# Reading a nanobody interface on an Hpt domain-containing protein

The nanobody studied here covers a largely helical surface of an Hpt domain-containing protein from Kordiimonadales. This surface is rich in glutamate and aspartate, with arginine and nonpolar leucine, isoleucine and phenylalanine set among the acids. All structures and binding effects described here are inferred by computation, not observed in an experiment.

Target sequence: MMTDVPTFDPDPFERIKADVGEETARVLMASFRAEVEDALEALFAHHDGGNWALLDVESHALKSTARTFGALALGEAAERVEKEAEAGGVSEEAMAMLRETIIATLEATT

Starting nanobody: QVQLVESGGGLVQAEGSLRLSCLVSGDISSINLMGWYRQAPGKQREFVARISSSGSINYADSVRGRFTISKDNSKKTLYLQMGSLQPEDTAVYYCRLIARGDYWGQGTQVTVSS

Predicted complex (target, then binder):
Amino acid sequence: MMTDVPTFDPDPFERIKADVGEETARVLMASFRAEVEDALEALFAHHDGGNWALLDVESHALKSTARTFGALALGEAAERVEKEAEAGGVSEEAMAMLRETIIATLEATT
Amino acid sequence: QVQLVESGGGLVQAEGSLRLSCLVSGDISSINLMGWYRQAPGKQREFVARISSSGSINYADSVRGRFTISKDNSKKTLYLQMGSLQPEDTAVYYCRLIARGDYWGQGTQVTVSS
């Protein structure tokens, strides 16, 4: 249960904004949101199919993207899925946390 | 509490068509993923089709080109239009909603006779 990790740390994205300007940062945030929505679909499809190797690769990518944008809770949920996939099977608890965290992240970045 | 109720199943001859509906009751987040799954006797439940709140659609290879998923947000209803039905499409079809929670309907039987 990831009750102690905030959904977002604003500092990473504020640094991005400072580096690239507000217009470009807005485009990057939209791209991040699209990637997170695609991940919801892909990761659940792979879990439904028992495709642990694909879950491993794609949760690793989601973890990295999430941390770059300051989506801390999403990064931790993705890391748990990655570690469980490496061990040969992802629990329904890890997927539930991932689902909840993806939705919360998308709502927070609206 | 969110509930999903499937309807539209039944008996149909091979090459026939059916349209399944899934009515969603209760409040759900605008961000969600809805889909259809099916389970034939003696087999594991399998993915059929999925549509995201942003409109992205995916199909299982076995149904691509024959089935169409769609939704009507104003009626809170997910649809599966099934065409060119074959006996191997016989299964109980389940609606699934992935939102803050993960919800399943109770299923509707589709039987395709030759």
């Amino acid at each position: 249960m990831m009750t102690d990790v905030p959904t977002f740390d604003p500092d990473p994205f504020e640094r991005i904004k400072a580096d690239v300007g507000e217009e470009t940062a807005r485009v990057l945030m939209a791209s991040f949101r699209a990637e997170v929505e695609d991940a919801l679909e892909a990761l659940f499809a792979h879990h439904d199919g028992g495709n642990w190797a694909l879950l491993d690769v794609e949760s690793h990518a989601l973890k990295s993207t999430a941390r770059t944008f300051g989506a801390l809770a999403l990064g931790e949920a993705a890391e748990r899925v990655e570690k469980e996939a490496e061990a040969g099977g992802v629990s329904e608890e890890a997927m539930a946390m991932l689902r909840e965290t993806i939705i919360a992240t998308l709502e927070a970045t609206t | 509490q969110v509930q999903l109720v499937e309807s539209g199943g039944g008996l149909v001859q091979a090459e026939g068509s059916l349209r399944l509906s899934c009515l969603v009751s209760g409040d759900i987040s605008s961000i969600n993923l809805m889909g259809w799954y099916r389970q034939a006797p003696g087999k594991q439940r399998e993915f059929v089709a999925r549509i995201s709140s942003s409109g992205s659609i995916n199909y299982a290879d076995s149904v691509r080109g024959r089935f169409t998923i769609s939704k009507d947000n104003s009626k809170k209803t997910l649809y599966l239009q099934m065409g060119s039905l074959q006996p191997e499409d016989t299964a109980v079809y389940y609606c699934r909603l992935i939102a803050r929670g993960d919800y399943w309907g109770q299923g509707t039987q589709v039987t395709v006779s030759s």

Residues are numbered sequentially along each chain, without an antibody numbering scheme. At the start, the binder's CDR1 loop rests Ile31 on target Ile103 and Leu106, and Leu33 on target Leu40 and Glu41. CDR2 makes polar contacts with target Glu37, Glu41 and Asp48, while CDR3 reaches from target Phe44 and Asp48 across to Arg99 and Glu107.

Each mutant is built on the template, the best design so far, and compared with it. Edits always refer to the binder.

## p.Ser29Tyr and p.Asn58Thr

In the computational model, do these edits tighten or loosen the complex?

Prediction: They loosen it, and the template stays. Binder Ser29 only grazes target Ile103 and Glu107, while binder Asn58 hydrogen-bonds to target Glu41. The mutant has no reliable pose, so crowding by tyrosine and the shorter reach of threonine are only possible explanations.

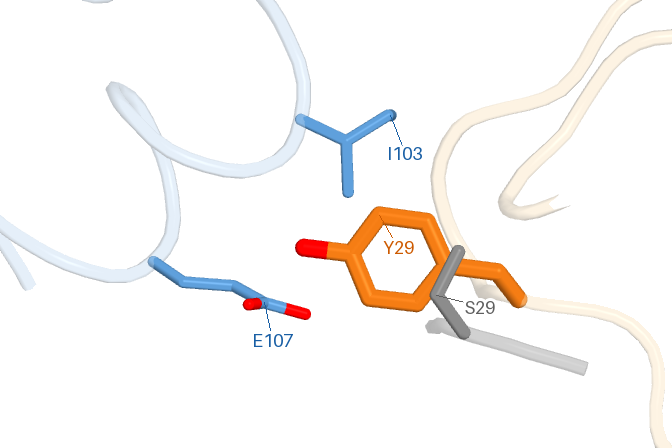
The p.Ser29Tyr edit beside target Ile103 and Glu107, with the old side chain gray, the new one orange and target residues blue. Dashes in these pictures mark polar contacts in a single prediction; the text counts only contacts that most of the models share.

## p.Ser30Arg, p.Ala99Gly and p.Arg100Tyr

Do these edits impair binding to the target?

Prediction: Yes, binding is impaired, and they are dropped. Binder Ser30 has no steady partner, but Ala99 and Arg100 make backbone hydrogen bonds to target Arg99. Binder Arg100 also forms a salt bridge with target Glu107. Losing that charge or making CDR3 more flexible could hurt, though the mutant cannot be placed confidently.

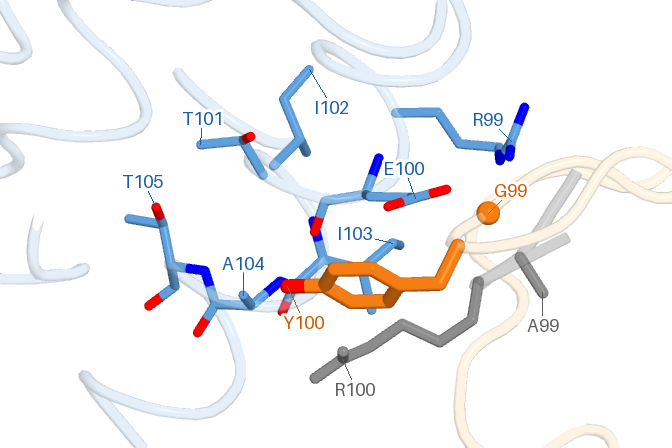
The p.Arg100Tyr and p.Ala99Gly edits, laid onto the template's pose beside target Arg99 through Thr105.

## p.Ser29Arg, p.Ser54Ala and p.Gly101Ser

Statement: these edits would impair recognition of the target. True?

Prediction: True, recognition would be impaired, so the template stands. Binder Ser29 and Gly101 make only glancing contact, whereas Ser54 hydrogen-bonds to target Glu37. Alanine has no hydroxyl to offer that acid, a plausible cost, but the new pose is uncertain and no edit is isolated.

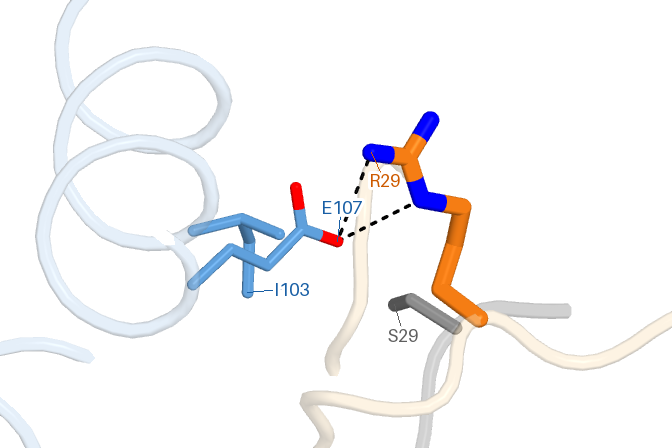
The p.Ser29Arg edit near target Ile103 and Glu107.

## p.Ser54Arg

Does this single edit tighten or loosen the modelled complex?

Prediction: It tightens the complex, and the mutant becomes the template. In CDR2, serine offers a hydrogen bond to target Glu37. Arginine instead lies against target Ala34 and Glu37 and forms salt bridges with Glu37 and Asp38. Its length and positive charge appear to suit these neighbouring acids.

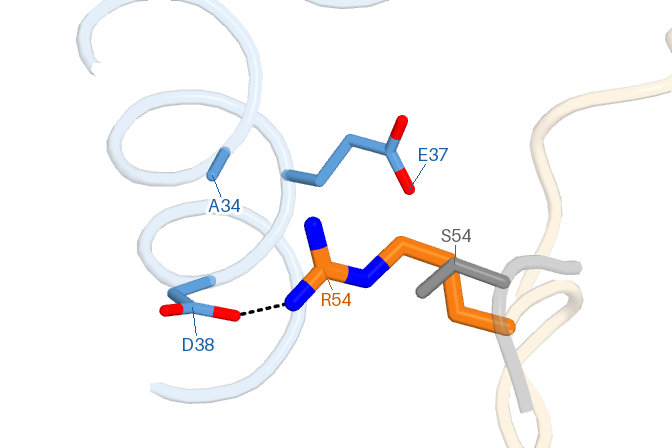
The p.Ser54Arg edit with target Ala34, Glu37 and Asp38.

## p.Ser52Lys

Does this edit impair the nanobody's binding?

Prediction: Yes, binding is impaired, and serine is retained. Binder Ser52 just brushes target Glu41, and the lysine mutant finds no dependable pose. The contacts do not explain the loss. A long side chain may lack room here, even with complementary charges nearby.

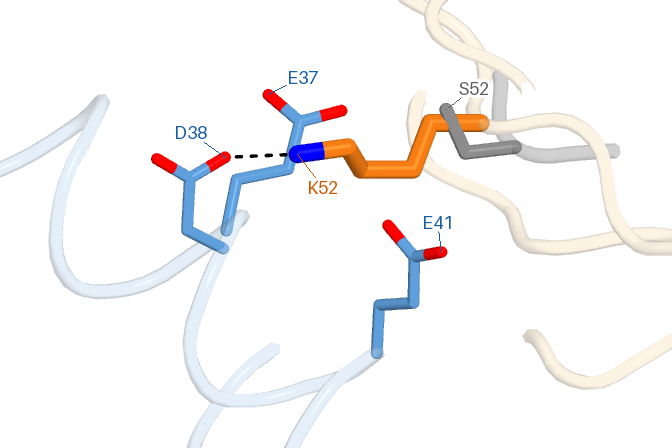
The p.Ser52Lys edit with target Glu37, Asp38 and Glu41.

## p.Ser29Ala, p.Arg54Tyr and p.Arg96Lys

Statement: this combination would impair recognition. True?

Prediction: True, and severely, so it is discarded. Binder Ser29 has little contact to lose, but Arg54 pairs with target Glu37 and Asp38, and binder Arg96 with target Asp48. Tyrosine removes a charge, while lysine keeps one with shorter reach. Either could matter, and the mutant's contacts are unresolved.

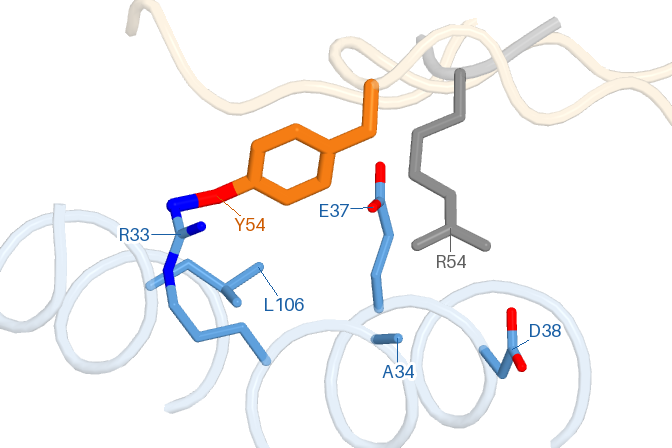
The p.Arg54Tyr edit near target Arg33, Ala34, Glu37 and Asp38.

## p.Ser29Val, p.Ser52Gly and p.Asp102Asn

In the model, is the complex tighter or looser with these edits?

Prediction: It is much looser, and the template is unchanged. All three original residues touch the target only lightly, and the mutant has no trustworthy placement. Neutralizing binder Asp102 might weaken an attraction to target Arg99, but the contacts do not account for so large a loss.

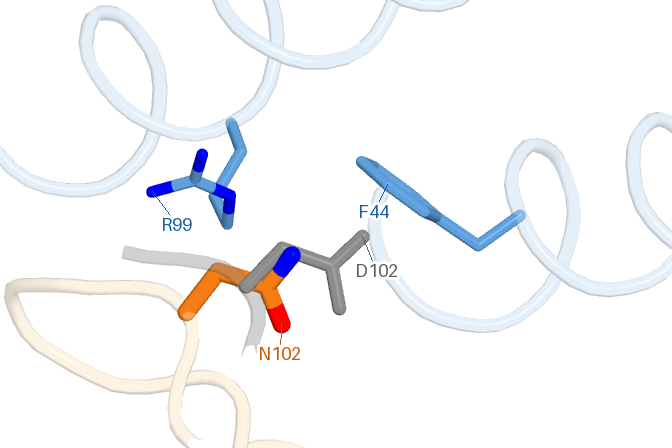
The p.Asp102Asn edit beside target Phe44 and Arg99.

## p.Arg54Gly and p.Arg100Leu

Does this pair of edits impair binding?

Prediction: Yes, greatly, and neither is kept. Binder Arg54 forms salt bridges with target Glu37 and Asp38, as binder Arg100 does with target Glu107. Glycine and leucine cannot do so. No clear pose emerges, perhaps because two loops lose their attraction to the acidic surface at once.

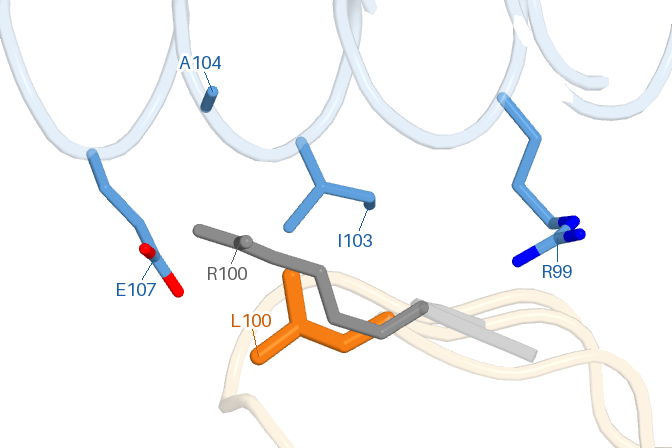
The p.Arg100Leu edit with target Arg99, Ile103, Ala104 and Glu107.

## p.Ser29Ile, p.Leu33Met and p.Arg54Val

Statement: these edits would make recognition poorer. True?

Prediction: True, it would be far poorer, and the template stays. Valine cannot reproduce the salt bridges of binder Arg54, and methionine may fit target Leu40 and Glu41 less well than leucine. Isoleucine adds bulk at the lightly engaged binder position 29. Without a credible pose, these effects remain conjecture.

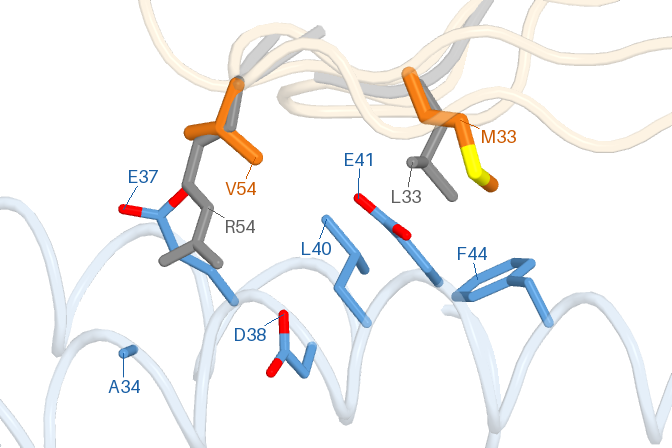
The p.Arg54Val and p.Leu33Met edits, laid onto the template's pose near target Glu37, Asp38, Leu40 and Glu41.

## p.Ile31Tyr and p.Arg100Tyr

Do these edits tighten or loosen the computed complex?

Prediction: They tighten it greatly, and both enter the template. Where binder Ile31 rests on target Ile103 and Leu106, the tyrosine meets target Glu37, Leu106 and Glu107 and hydrogen-bonds to Arg33. Binder Tyr100 keeps the backbone bond to target Arg99 and the packing on Ile103 and Ala104. It also lies against target Glu100 and Glu107, exchanging the Glu107 salt bridge for a hydrogen bond. Binder Ser29 gains a hydrogen bond to the same glutamate.

Broad rings with polar tips seem to suit this mixed surface. Neither edit earns sole credit, and p.Arg100Tyr also appears in an earlier losing combination.

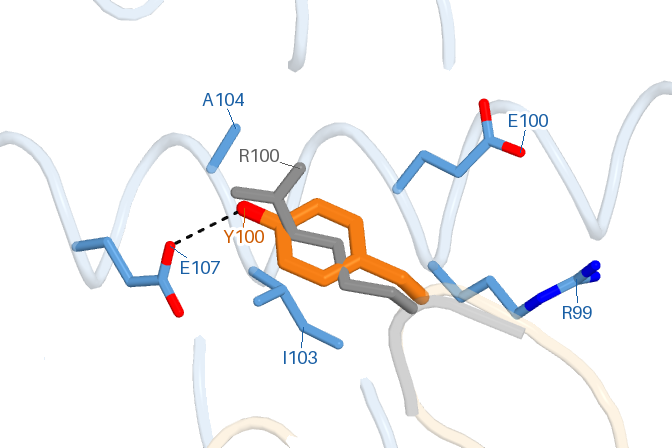
The p.Arg100Tyr edit with target Arg99, Glu100, Ile103, Ala104 and Glu107.

## p.Tyr31Phe and p.Ser56Lys

Do these edits impair binding to the target?

Prediction: Yes, severely, and the mutant is set aside. Binder Phe31 preserves the ring's packing but loses the hydrogen bond to target Arg33. Binder position 56 trades a hydrogen bond with target Glu41 for faint contact with Asp38. Elsewhere, binder Tyr100 loses its hold on target Glu107. The lost polar contacts may together explain the drop.

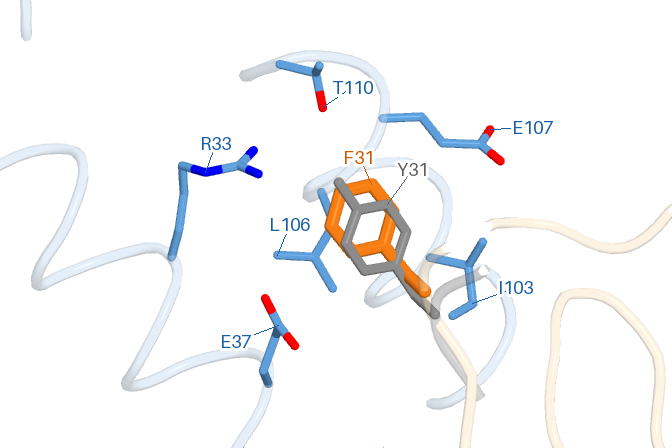
The p.Tyr31Phe edit near target Arg33, Glu37, Leu106 and Glu107.

## p.Ser30Arg, p.Arg54Ser and p.Ala99Gly

Statement: this set of edits would impair recognition. True?

Prediction: True, by a wide margin, so the template holds. Binder Ser30 and Ala99 have little or no contact, while Arg54 forms a salt bridge with target Asp38. Removing that bridge may contribute, as may a more mobile CDR3, but the mutant's position on the target is uncertain.

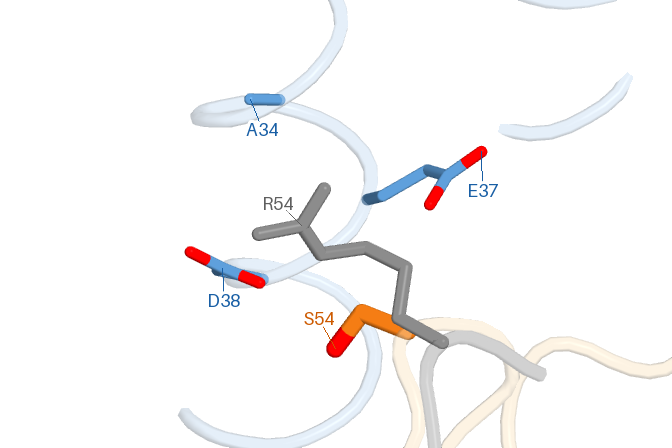
The p.Arg54Ser edit, laid onto the template's pose beside target Ala34, Glu37 and Asp38.

## p.Ile28Val, p.Ser56Lys and p.Ala99Ser

In the model, do these edits tighten or loosen the complex?

Prediction: They tighten it, and all three are carried forward. Binder Lys56 replaces serine's hydrogen bond to target Glu41 with a salt bridge. Binder position 28 still lacks a steady partner, and position 99 still only skims the target. Elsewhere, binder Tyr31 gains a hydrogen bond to target Thr110, and binder Arg50 and Arg54 add packing, although Tyr100 stops resting on target Glu100.

The new bridge plausibly helps, but the same lysine fails to form it alongside p.Tyr31Phe, so its value seems to depend on context.

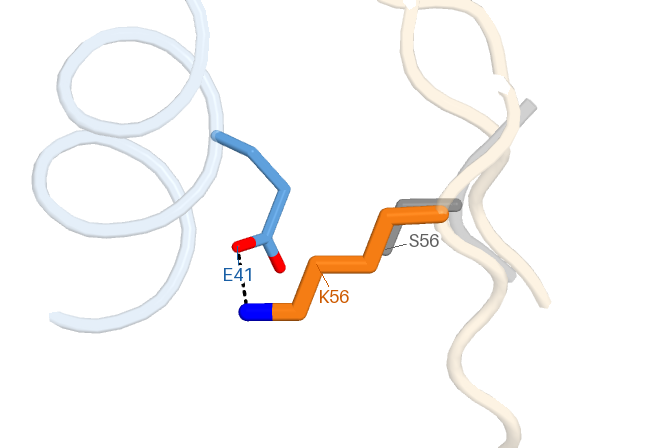
The p.Ser56Lys edit beside target Glu41.

## p.Arg54Ser

Does this edit on its own impair binding?

Prediction: Yes, binding is impaired, and the template keeps arginine. Binder Arg54 lies against target Ala34, Glu37 and Asp38, with a salt bridge to Asp38. Serine makes only a backbone hydrogen bond to target Glu37, and binder Tyr31 loses its packing on that residue. In this template, arginine's reach and charge appear useful.

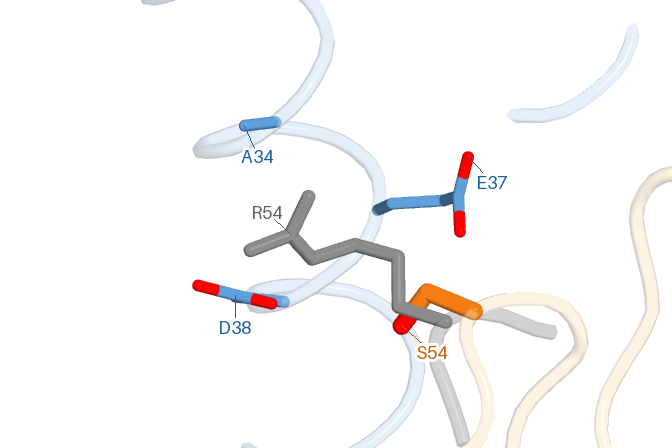
The p.Arg54Ser edit with target Ala34, Glu37 and Asp38.

## p.Arg50Thr, p.Arg54Ser and p.Asn58Lys

Statement: together, these edits would impair recognition. True?

Prediction: Not true; recognition would improve, and this mutant becomes the template. Threonine at binder position 50 gives up salt bridges to target Glu41 and Asp48, but binder Lys58 packs and forms a salt bridge with target Glu41, which asparagine scarcely reaches. Binder Ser54 exchanges arginine's contacts for backbone and side-chain hydrogen bonds to target Glu37.

Elsewhere, binder Ser52 settles against target Glu37, binder Tyr31 shifts its packing from that residue to target Ile103, and binder Tyr100 regains target Glu100. Binder Tyr37 loses its hydrogen bond to target Asp48, while binder Asp102 no longer sits near the like charge of target Glu92. Since p.Arg54Ser alone is unfavourable, its companions probably compensate by rearranging how CDR2 meets the acids.

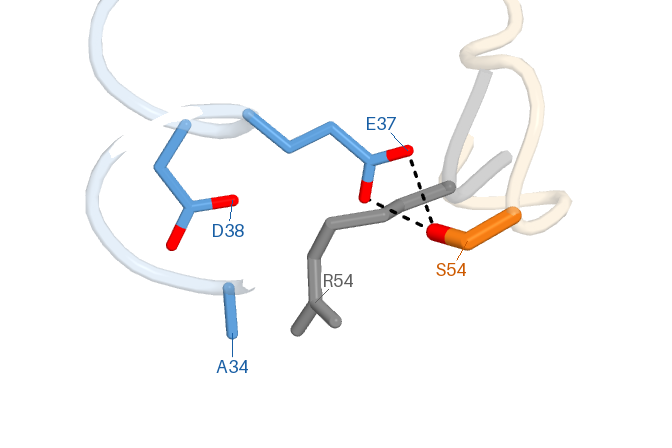
The p.Arg54Ser edit in this mutant, near target Ala34, Glu37 and Asp38.

## p.Tyr31Ile and p.Gly101Ser

Does the modelled complex tighten or loosen with these edits?

Prediction: It loosens, and neither edit is kept. Binder Ile31 still contacts target Ile103, Leu106 and Glu107 but lacks tyrosine's hydrogen bond to Thr110. Binder position 101 remains marginal. The missing hydroxyl is a plausible cause, even though binder Ser52 and Ser99 gain hydrogen bonds to target Glu37 and Arg99, respectively.

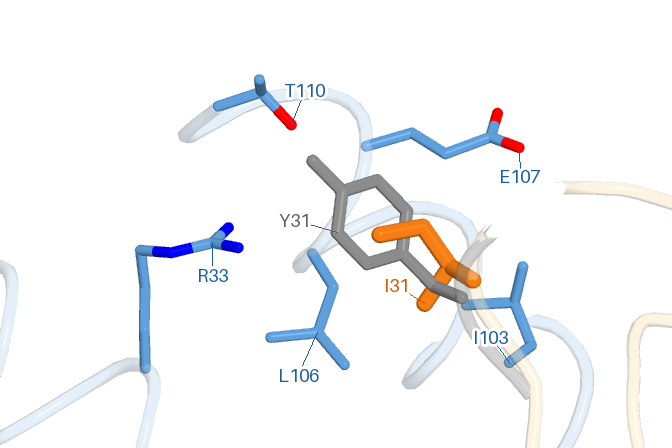
The p.Tyr31Ile edit with target Arg33, Ile103, Leu106, Glu107 and Thr110.

## p.Ser52Ile, p.Ser53Asp and p.Ser99Arg

Does this combination impair binding?

Prediction: Yes, sharply, and it is discarded. Target Glu37 packs against binder Ser52 and hydrogen-bonds to binder Ser53, while binder Ser99 grazes target Arg99 and Ile103. The edits would put bulk and negative charge beside a glutamate, and positive charge beside an arginine. Crowding and repulsion are reasonable guesses, with no reliable pose to check them against.

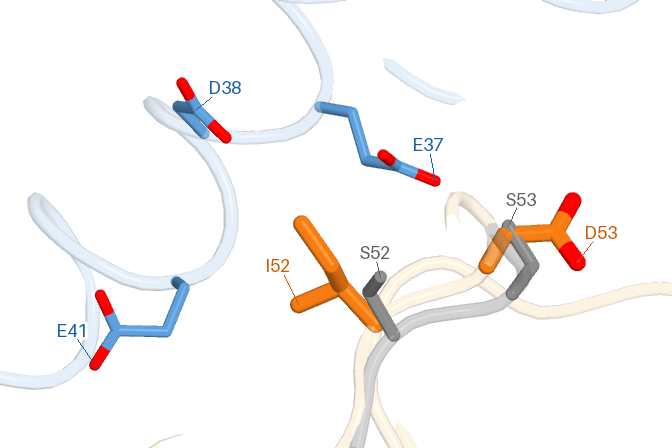
The p.Ser52Ile and p.Ser53Asp edits, laid onto the template's pose near target Glu37, Asp38 and Glu41.

## p.Ser52Ala, p.Ile98Thr and p.Tyr100Phe

Statement: these edits would impair recognition of the target. True?

Prediction: True, it would be greatly impaired, and the template stays. Binder Ala52 hardly reaches target Glu37, on which serine rests. Binder Thr98 keeps contact with target Arg99 but loses isoleucine's packing on Leu40 and Phe44. Binder Phe100 packs like tyrosine but cannot hydrogen-bond to target Glu107, and binder Asp102 no longer leans on target Arg99. Both nonpolar and polar losses may contribute.

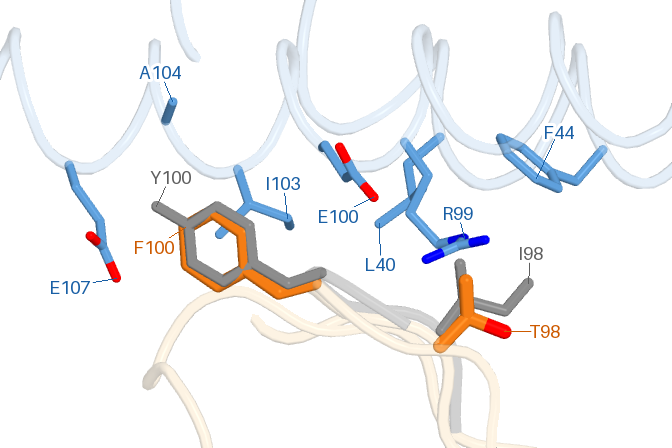
The p.Tyr100Phe and p.Ile98Thr edits near target Leu40, Phe44, Arg99, Ile103 and Glu107.

## The resulting design

The best design overall is the template produced by p.Arg50Thr, p.Arg54Ser and p.Asn58Lys, and it is predicted to bind far better than the starting nanobody, with a confidently modelled interface. It carries p.Ile28Val, p.Ile31Tyr, p.Arg50Thr, p.Ser56Lys, p.Asn58Lys, p.Ala99Ser and p.Arg100Tyr, while position 54 is back to serine.

Final sequence: QVQLVESGGGLVQAEGSLRLSCLVSGDVSSYNLMGWYRQAPGKQREFVATISSSGKIKYADSVRGRFTISKDNSKKTLYLQMGSLQPEDTAVYYCRLISYGDYWGQGTQVTVSS

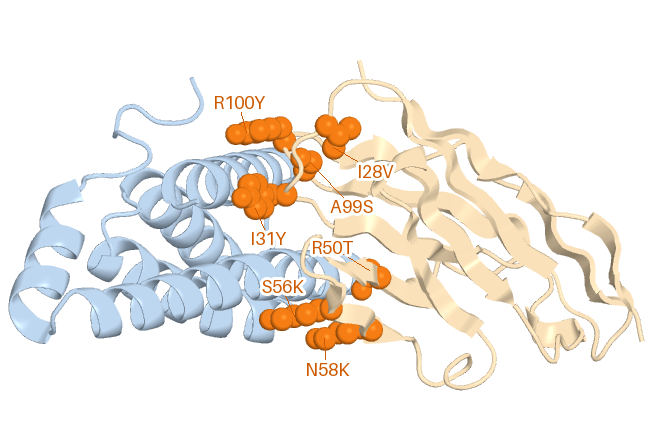
The whole final complex, with the target pale blue, the binder pale orange and side chains that differ from the start as orange spheres.

## What this target wants from a binder

The predictions favour tyrosines at binder positions 31 and 100, with rings covering the surface around target Ile103 and hydrogen bonds reaching target Thr110 and Glu107. Binder Ser29 also bonds to target Glu107. Every mutant that replaces either tyrosine fares worse, though each carries other edits.

In CDR2, they favour well-placed positive charges alongside small polar residues. Binder Lys56 and Lys58 pair with target Asp38 and Glu41, while binder serines 52 to 54 gather around target Glu37. Arginine beats serine at binder position 54 as a lone edit, yet serine serves well alongside Thr50 and Lys58.

The favoured design also retains nonpolar binder Leu33 and Ile98 over the patch formed by target Leu40 and Phe44, binder Arg96 opposite target Asp48, and binder Asp102 against target Arg99.

The predictions argue against lysine at binder position 52. Less directly, because the evidence comes from combined edits, they discourage other replacements of that serine, a smaller polar residue at binder position 98, like charges facing each other, and removing salt bridges without gaining contacts in return.